The target is a Trm112p-like protein from Nitrosopumilus.

Target sequence: MNKTMMDILACPIDKNHPLELFEIKEKDDVISEGALFCKKCSRFYPIIEGIPIMLPDELRDKKQEIDFLKNYKEELPEKIITQGNPWHL

Starting binder sequence: QRKFGLPPFRVPVKRNGKIEYKWIEHPYYFPKGETKEEKKRKFEKEKEKIKKILEEAEGFSPEIERVLLRNFELVQKYFLSQ

Computed backbone of the complex, before any changes:
Amino acid sequence: MNKTMMDILACPIDKNHPLELFEIKEKDDVISEGALFCKKCSRFYPIIEGIPIMLPDELRDKKQEIDFLKNYKEELPEKIITQGNPWHL
Amino acid sequence: QRKFGLPPFRVPVKRNGKIEYKWIEHPYYFPKGETKEEKKRKFEKEKEKIKKILEEAEGFSPEIERVLLRNFELVQKYFLSQ
């Protein structure tokens, strides 16, 4: 994901903008792994293989995202890892 | 039956030399009981509408298209698995 996308993306649930960006992995100034966070609803949106997954809760893959949180537990803040929506550790 | 669709996104649109942001709303409906083939045809129609909206936006970015279409494919995957 290019960082300029932060000017464009908003929370899919409440349209809050801007979202917070947490980079985990970057290659050539492109974010490959990371998370977006909405301060309004405390939802996180994983960036996986350079693409932010920004779906309504019922369409999200809980198992994949719990695994994502476990994998990056030390790279993301508590407001995402232990307190974030729609689920956390 | 509940309405499902892509979450709203904002896209840049250039108007009179200024960049403005337009919300793309996706109030499309996927009623239960449709066949996989009917769902697939509706998804392709919605996909083409999204592409058309993005082509008409003066601030079009291939990255915006990739993000929207990838998320749309995840929606499609969900409904075709029902």

Every structure and binding outcome here is a computed prediction, with no measured affinity behind it.

The thing to know about P7F/R10N/I64V/R70D is that it greatly weakens the predicted interaction. In the template, the starting binder, Arg10 rests against the target's Ile8, Ile64 against its Met5 and Ile8, and Arg70 against its Ile51, while Pro7 only grazes the target. Shortening three of these side chains may uncover that hydrophobic surface, but the mutant has no reliable pose to confirm it.

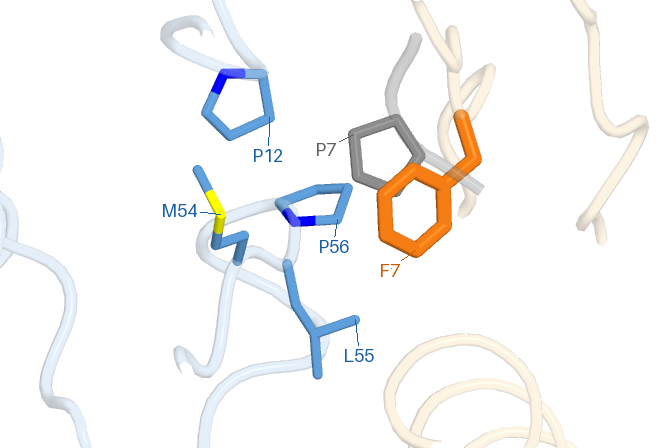
P7F near target Pro12, Met54, Leu55 and Pro56, with the mutant laid onto the template's pose (old side chain gray, new orange, target blue). Each close-up shows one of several predicted models, with close polar atoms joined by dashes; the description keeps to bonds found in a majority of the models.

Predicted affinity for W23Q/E63K/I64V/V75I goes down sharply. The template's Trp23 lies against the target's Ala10 and Lys15, and its Glu63 hydrogen-bonds to the backbone of target Asn2. Glutamine gives up the broad ring and lysine reverses the charge. Either could matter, but with no dependable pose, their effects cannot be separated from those of the two milder changes.

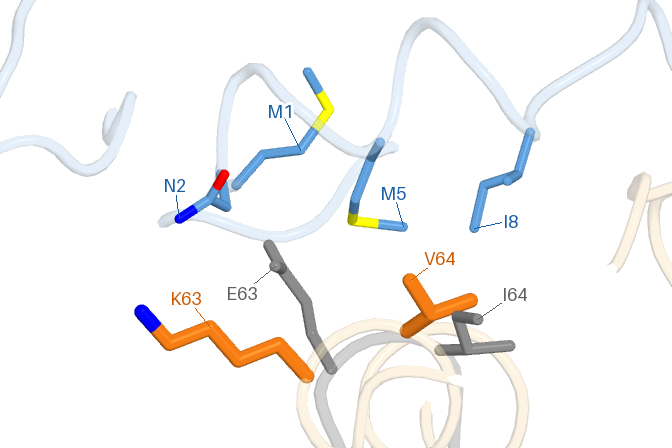
I64V and E63K beside target Met1, Asn2, Met5 and Ile8.

For F4T/F9H/E63L/N71I, computed affinity falls relative to the template. Binder Asn71, on the second helix, hydrogen-bonds to the backbone of target Pro52 and Met54. An isoleucine side chain cannot do that, nor can leucine replace the hydrogen bond from binder Glu63. Those losses are plausible causes, though two phenylalanines also go and the mutant's placement is uncertain.

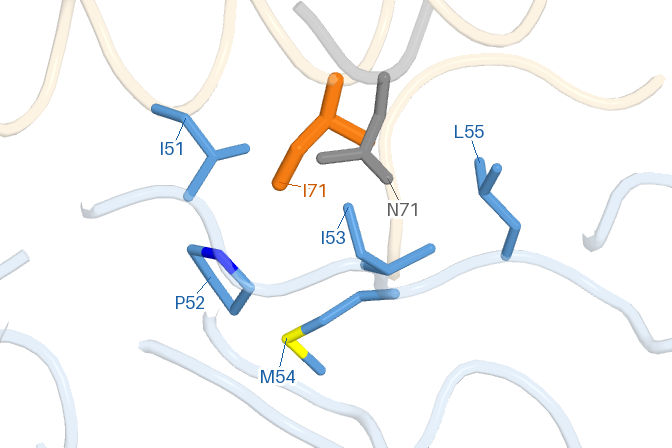
N71I beside the target stretch from Ile51 to Leu55.

With R10L/Y21L/R70F/N71I, modelled affinity falls steeply, again without a trustworthy pose. The binder loses the Asn71 amide once more, along with the arginines that lie on target Ile8 and Ile51. Extra hydrophobicity might seem right for this surface, but it probably cannot compensate for leaving backbone groups without a partner.

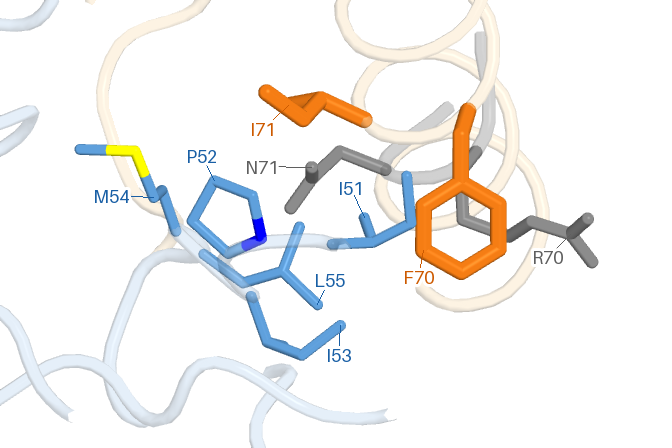
N71I and R70F near target Ile51 through Leu55, with the mutant laid onto the template's pose.

Y21K/Y28I/R70K/V75I is predicted to enhance affinity, and it becomes the template. On the binder's second strand, Tyr21 had no lasting contact, whereas Lys21 forms a salt bridge with target Asp7, as binder Arg10 now does too. Ile75, one carbon larger than valine, reaches target Leu55 as well as Leu59. Lys70 stays on target Ile51, and binder position 28 remains out of contact. Better charge pairing and fuller packing may both contribute.

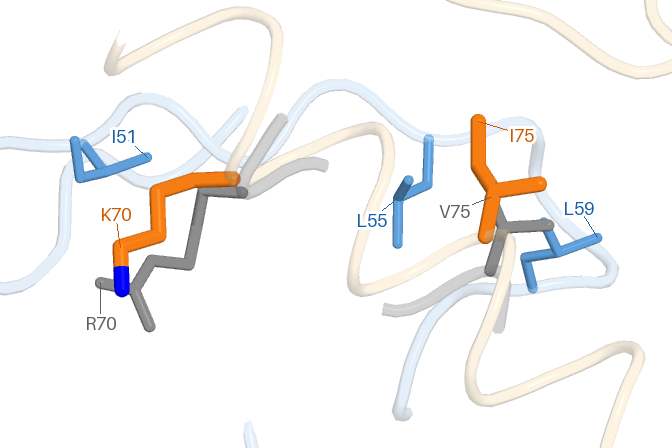
V75I and R70K with target Ile51, Leu55 and Leu59.

W23Y/K70R is predicted to bind more weakly than the template. Binder Trp23 by now covers the target's Ile8, Leu9, Ala10 and His17, whereas tyrosine touches only its Lys15. Binder Pro8 also loses its backbone hydrogen bond to target Ala10. Since either residue at binder position 70 lies on target Ile51, the smaller ring is the likelier culprit.

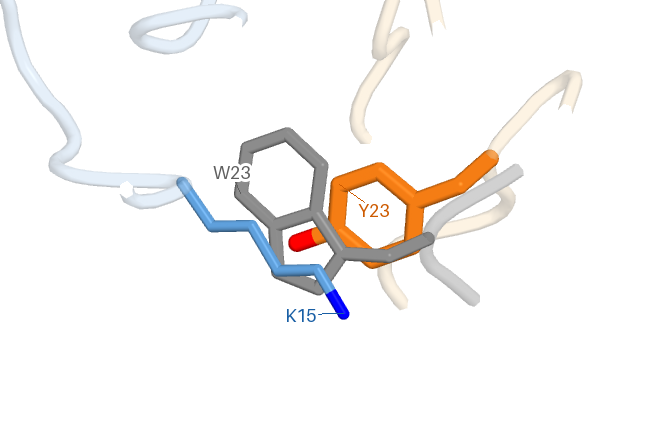
W23Y and target Lys15, with the old binder laid onto the new pose.

The thing to know about F4Y/P7D/P8D/N71S is that it severely weakens the modelled interaction. In the template's opening loop, Phe4 sits on target Pro56 and Leu59, Pro7 on target Pro12 and Met54, and Pro8 on target Ala10 and Lys15. Two aspartates would loosen this loop and put charge against largely nonpolar surface, while serine may be too short to replace binder Asn71. No convincing pose emerges to test these ideas.

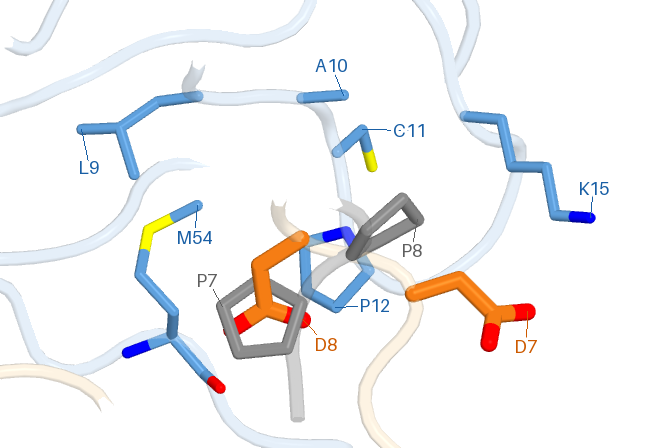
P8D and P7D near target Leu9 through Pro12, Lys15 and Met54.

Predicted affinity for P7E/R10N/E25Q/L74R drops a long way, and the pose is unresolved. The changes remove the charges behind two salt bridges, binder Arg10 to target Asp7 and binder Glu25 to target Lys15. They also introduce charge where binder Pro7 and Leu74 meet hydrophobic surface, the latter at target Ile53 and Leu55. Any of these could be costly.

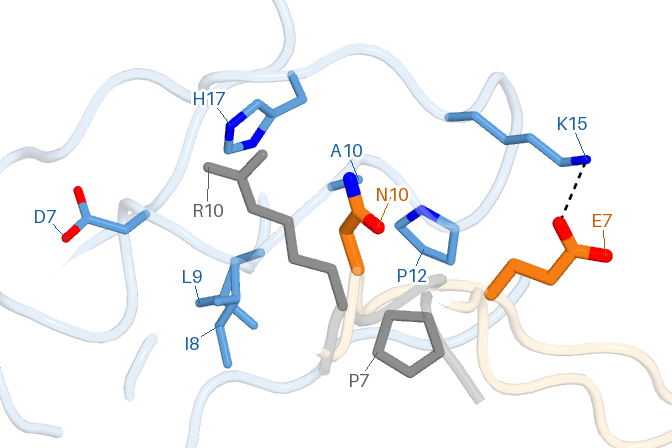
P7E and R10N near target Asp7 through Ala10, Pro12, Lys15 and His17.

For F4L/P8R/R66Y/Y78H, expected affinity falls far below the template's. Tyr66 and His78 keep their predecessors' contacts with target Ile51 and Leu59, so the trouble appears to lie in the opening loop. Leu4 loses steady contact, and Arg8 only brushes target Pro12, without the backbone bond that proline made to target Ala10. Binder Arg10 also lets go of target Asp7.

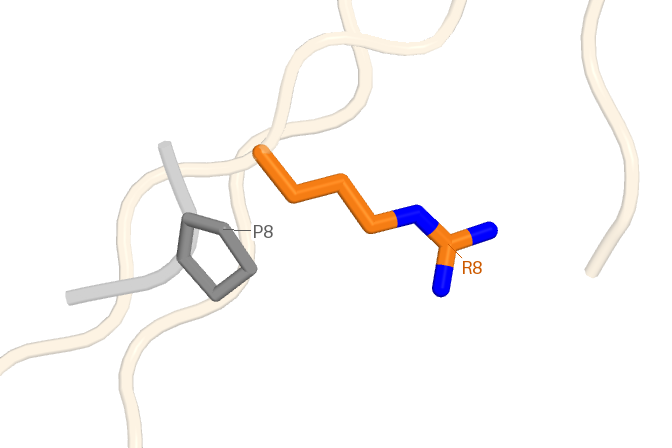
P8R, with the old binder laid onto the new pose and no target residue close enough to draw.

With R2E/I64V, the binder's computed affinity falls. Valine still touches target Met5 but no longer reaches Ile8, as one might expect after removing a carbon. Binder Arg2 was just within reach of target Glu58, and a glutamate there, possibly repelled, makes no steady contact. Both changes could contribute.

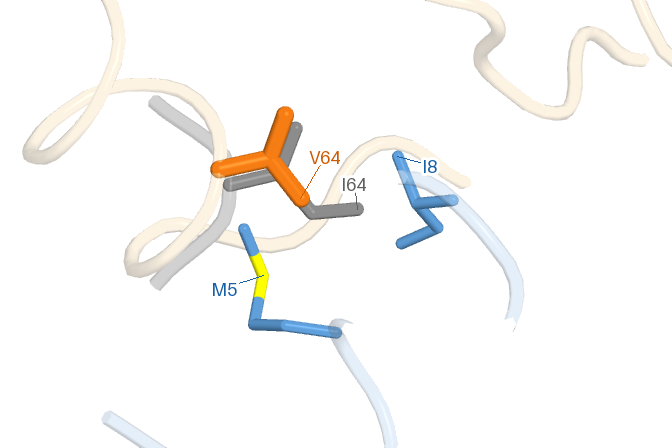
I64V with target Met5 and Ile8.

F9W/E63T/R66K/V67K strongly reduces predicted affinity and leaves no credible pose. The template's Val67 nestles against target Met5 and Pro52, an awkward place for a long, charged lysine. Threonine at binder position 63 may also fall short of target Asn2 and Met5, though no single change is isolated.

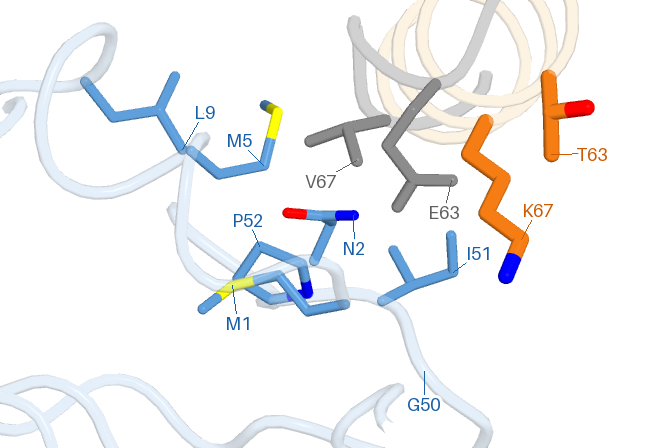
V67K and E63T near target Met1, Asn2, Met5, Ile51 and Pro52, with the mutant laid onto the template's pose.

G5S/P27E/F30A/F60A is expected to bind much more strongly than the template, and takes its place. All four changes lie in binder loops, and only Ser5 touches the target, lightly, at Pro12. Binder Pro8 picks up target Pro12 and binder Phe79 picks up target Leu59, but other contacts disappear. The contacts do not explain so large a gain, which may come from how the binder's loops settle.

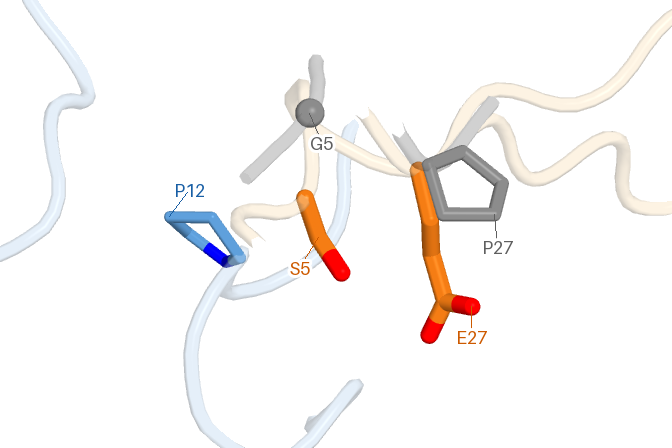
G5S and P27E, with target Pro12.

The thing to know about W23R/E63I/I64M/L74V is that it greatly weakens predicted binding. Arg23, like the earlier tyrosine, touches only target Lys15. Ile63 loses the hydrogen bond to target Asn2, Val74 loses target Ile53, and binder Arg10 comes away from target Asp7 and Ile8. Met64 does add target Leu9, but apparently too much is lost around it.

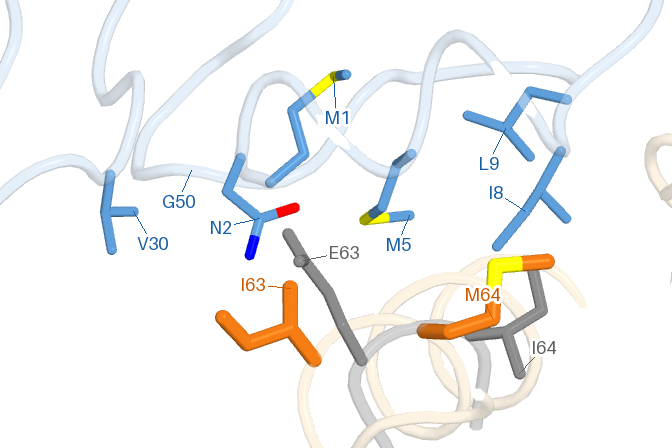
E63I and I64M near target Met1, Asn2, Met5, Ile8 and Leu9.

Modelled affinity for R2K/A30F/E58K/I75P goes down. The template's Arg2 now forms a salt bridge with target Glu58, which lysine fails to keep. Pro75 still touches target Leu55 and Leu59, but proline tends to distort a helix, perhaps explaining why neighbouring Leu74 loses target Ile53. The binder's own positions 30 and 58 make no lasting contact before or after.

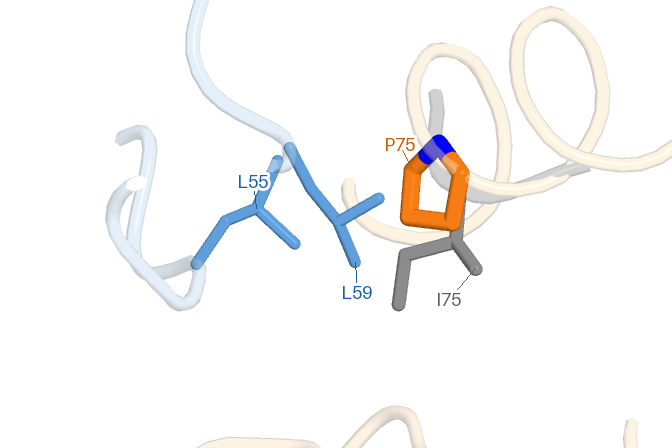
I75P with target Leu55 and Leu59.

For R2K/I64N, predicted affinity falls sharply against the template. Lys2 again misses the salt bridge, and binder Arg10 and Lys21 both lose theirs to target Asp7. Asn64 remains against target Met5 and Ile8, but a polar amide is probably a poor partner for those greasy side chains even when it fits.

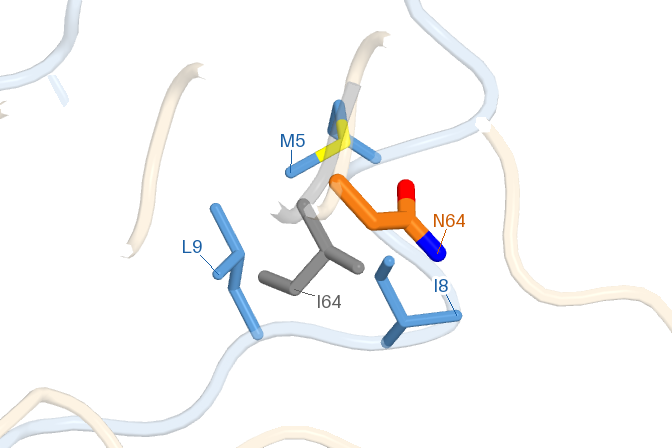
I64N with target Met5, Ile8 and Leu9.

With L6A/I64V, computed affinity falls a long way. Ala6 gives up a marginal contact with target Pro12, and this time Val64 keeps both target Met5 and Ile8. These local differences hardly account for the drop. More telling may be binder Arg10, which loses its hydrogen bond and salt bridge to target Asp7 and its packing on target Ile8.

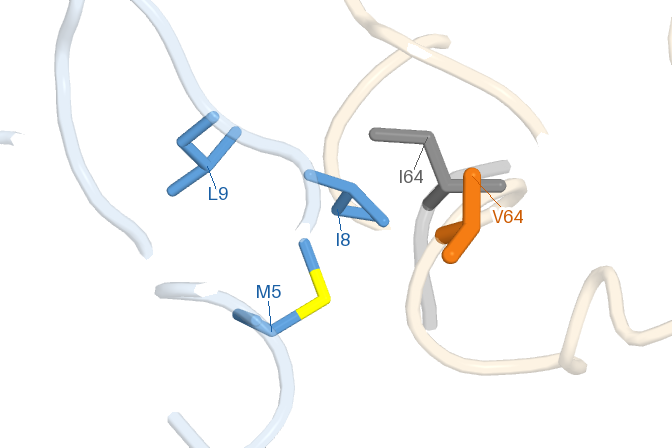
I64V with target Met5, Ile8 and Leu9.

K22E/E34F is predicted to enhance affinity and is carried forward. Neither binder position, one on the second strand and one in a loop, contacts the target steadily before or after. Binder Pro7 gains target Leu9 and Pro12, Pro8 trades target Pro12 for Lys15, and Phe79 leaves target Leu59. Any benefit seems indirect, and these shifts do not establish its cause.

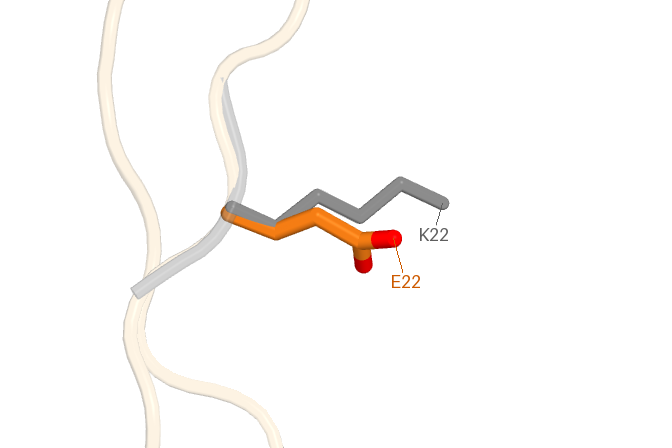
K22E, with no target residue close enough to draw.

That mutant is the best design overall, predicted to bind much better than the start and with a confidently modelled interface. It combines Y21K/Y28I/R70K/V75I, G5S/P27E/F30A/F60A and K22E/E34F.

Final binder sequence: QRKFSLPPFRVPVKRNGKIEKEWIEHEIYAPKGFTKEEKKRKFEKEKEKIKKILEEAEGASPEIERVLLKNFELIQKYFLSQ

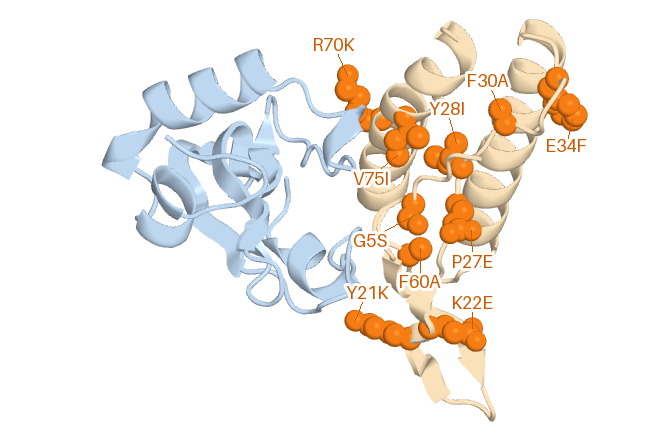
The whole final complex, with the target pale blue, the binder pale orange and side chains that differ from the start as orange spheres.

For this target, the predictions favor hydrophobic packing held in register by a few polar contacts. Along the binder's second helix, that means Ile64 and Val67 over the target's Met5, Ile8, Leu9 and Pro52, and Leu74, Ile75 and Tyr78 over its Ile53, Leu55, Pro56 and Leu59. Binder Lys70 lies along target Ile51, while Glu63 and Asn71 supply hydrogen bonds to the target backbone at Asn2, Pro52 and Met54.

Elsewhere in the binder, they favor Phe4, Pro7 and Pro8 in the opening loop, the broad ring of Trp23, and Arg10 held against target Asp7 and Ile8. Charges should complement the target, with Arg2 facing its Glu58 and Glu25 facing its Lys15. The things to avoid are shrinking Ile64 or making it polar, replacing Trp23 or the loop prolines, removing the hydrogen-bonding side chains, and putting charge into the hydrophobic core of the interface or proline into the helix. Because the changes came in groups, these are inferred preferences, and the predicted gains from positions with little or no target contact suggest that the rest of the binder deserves attention too.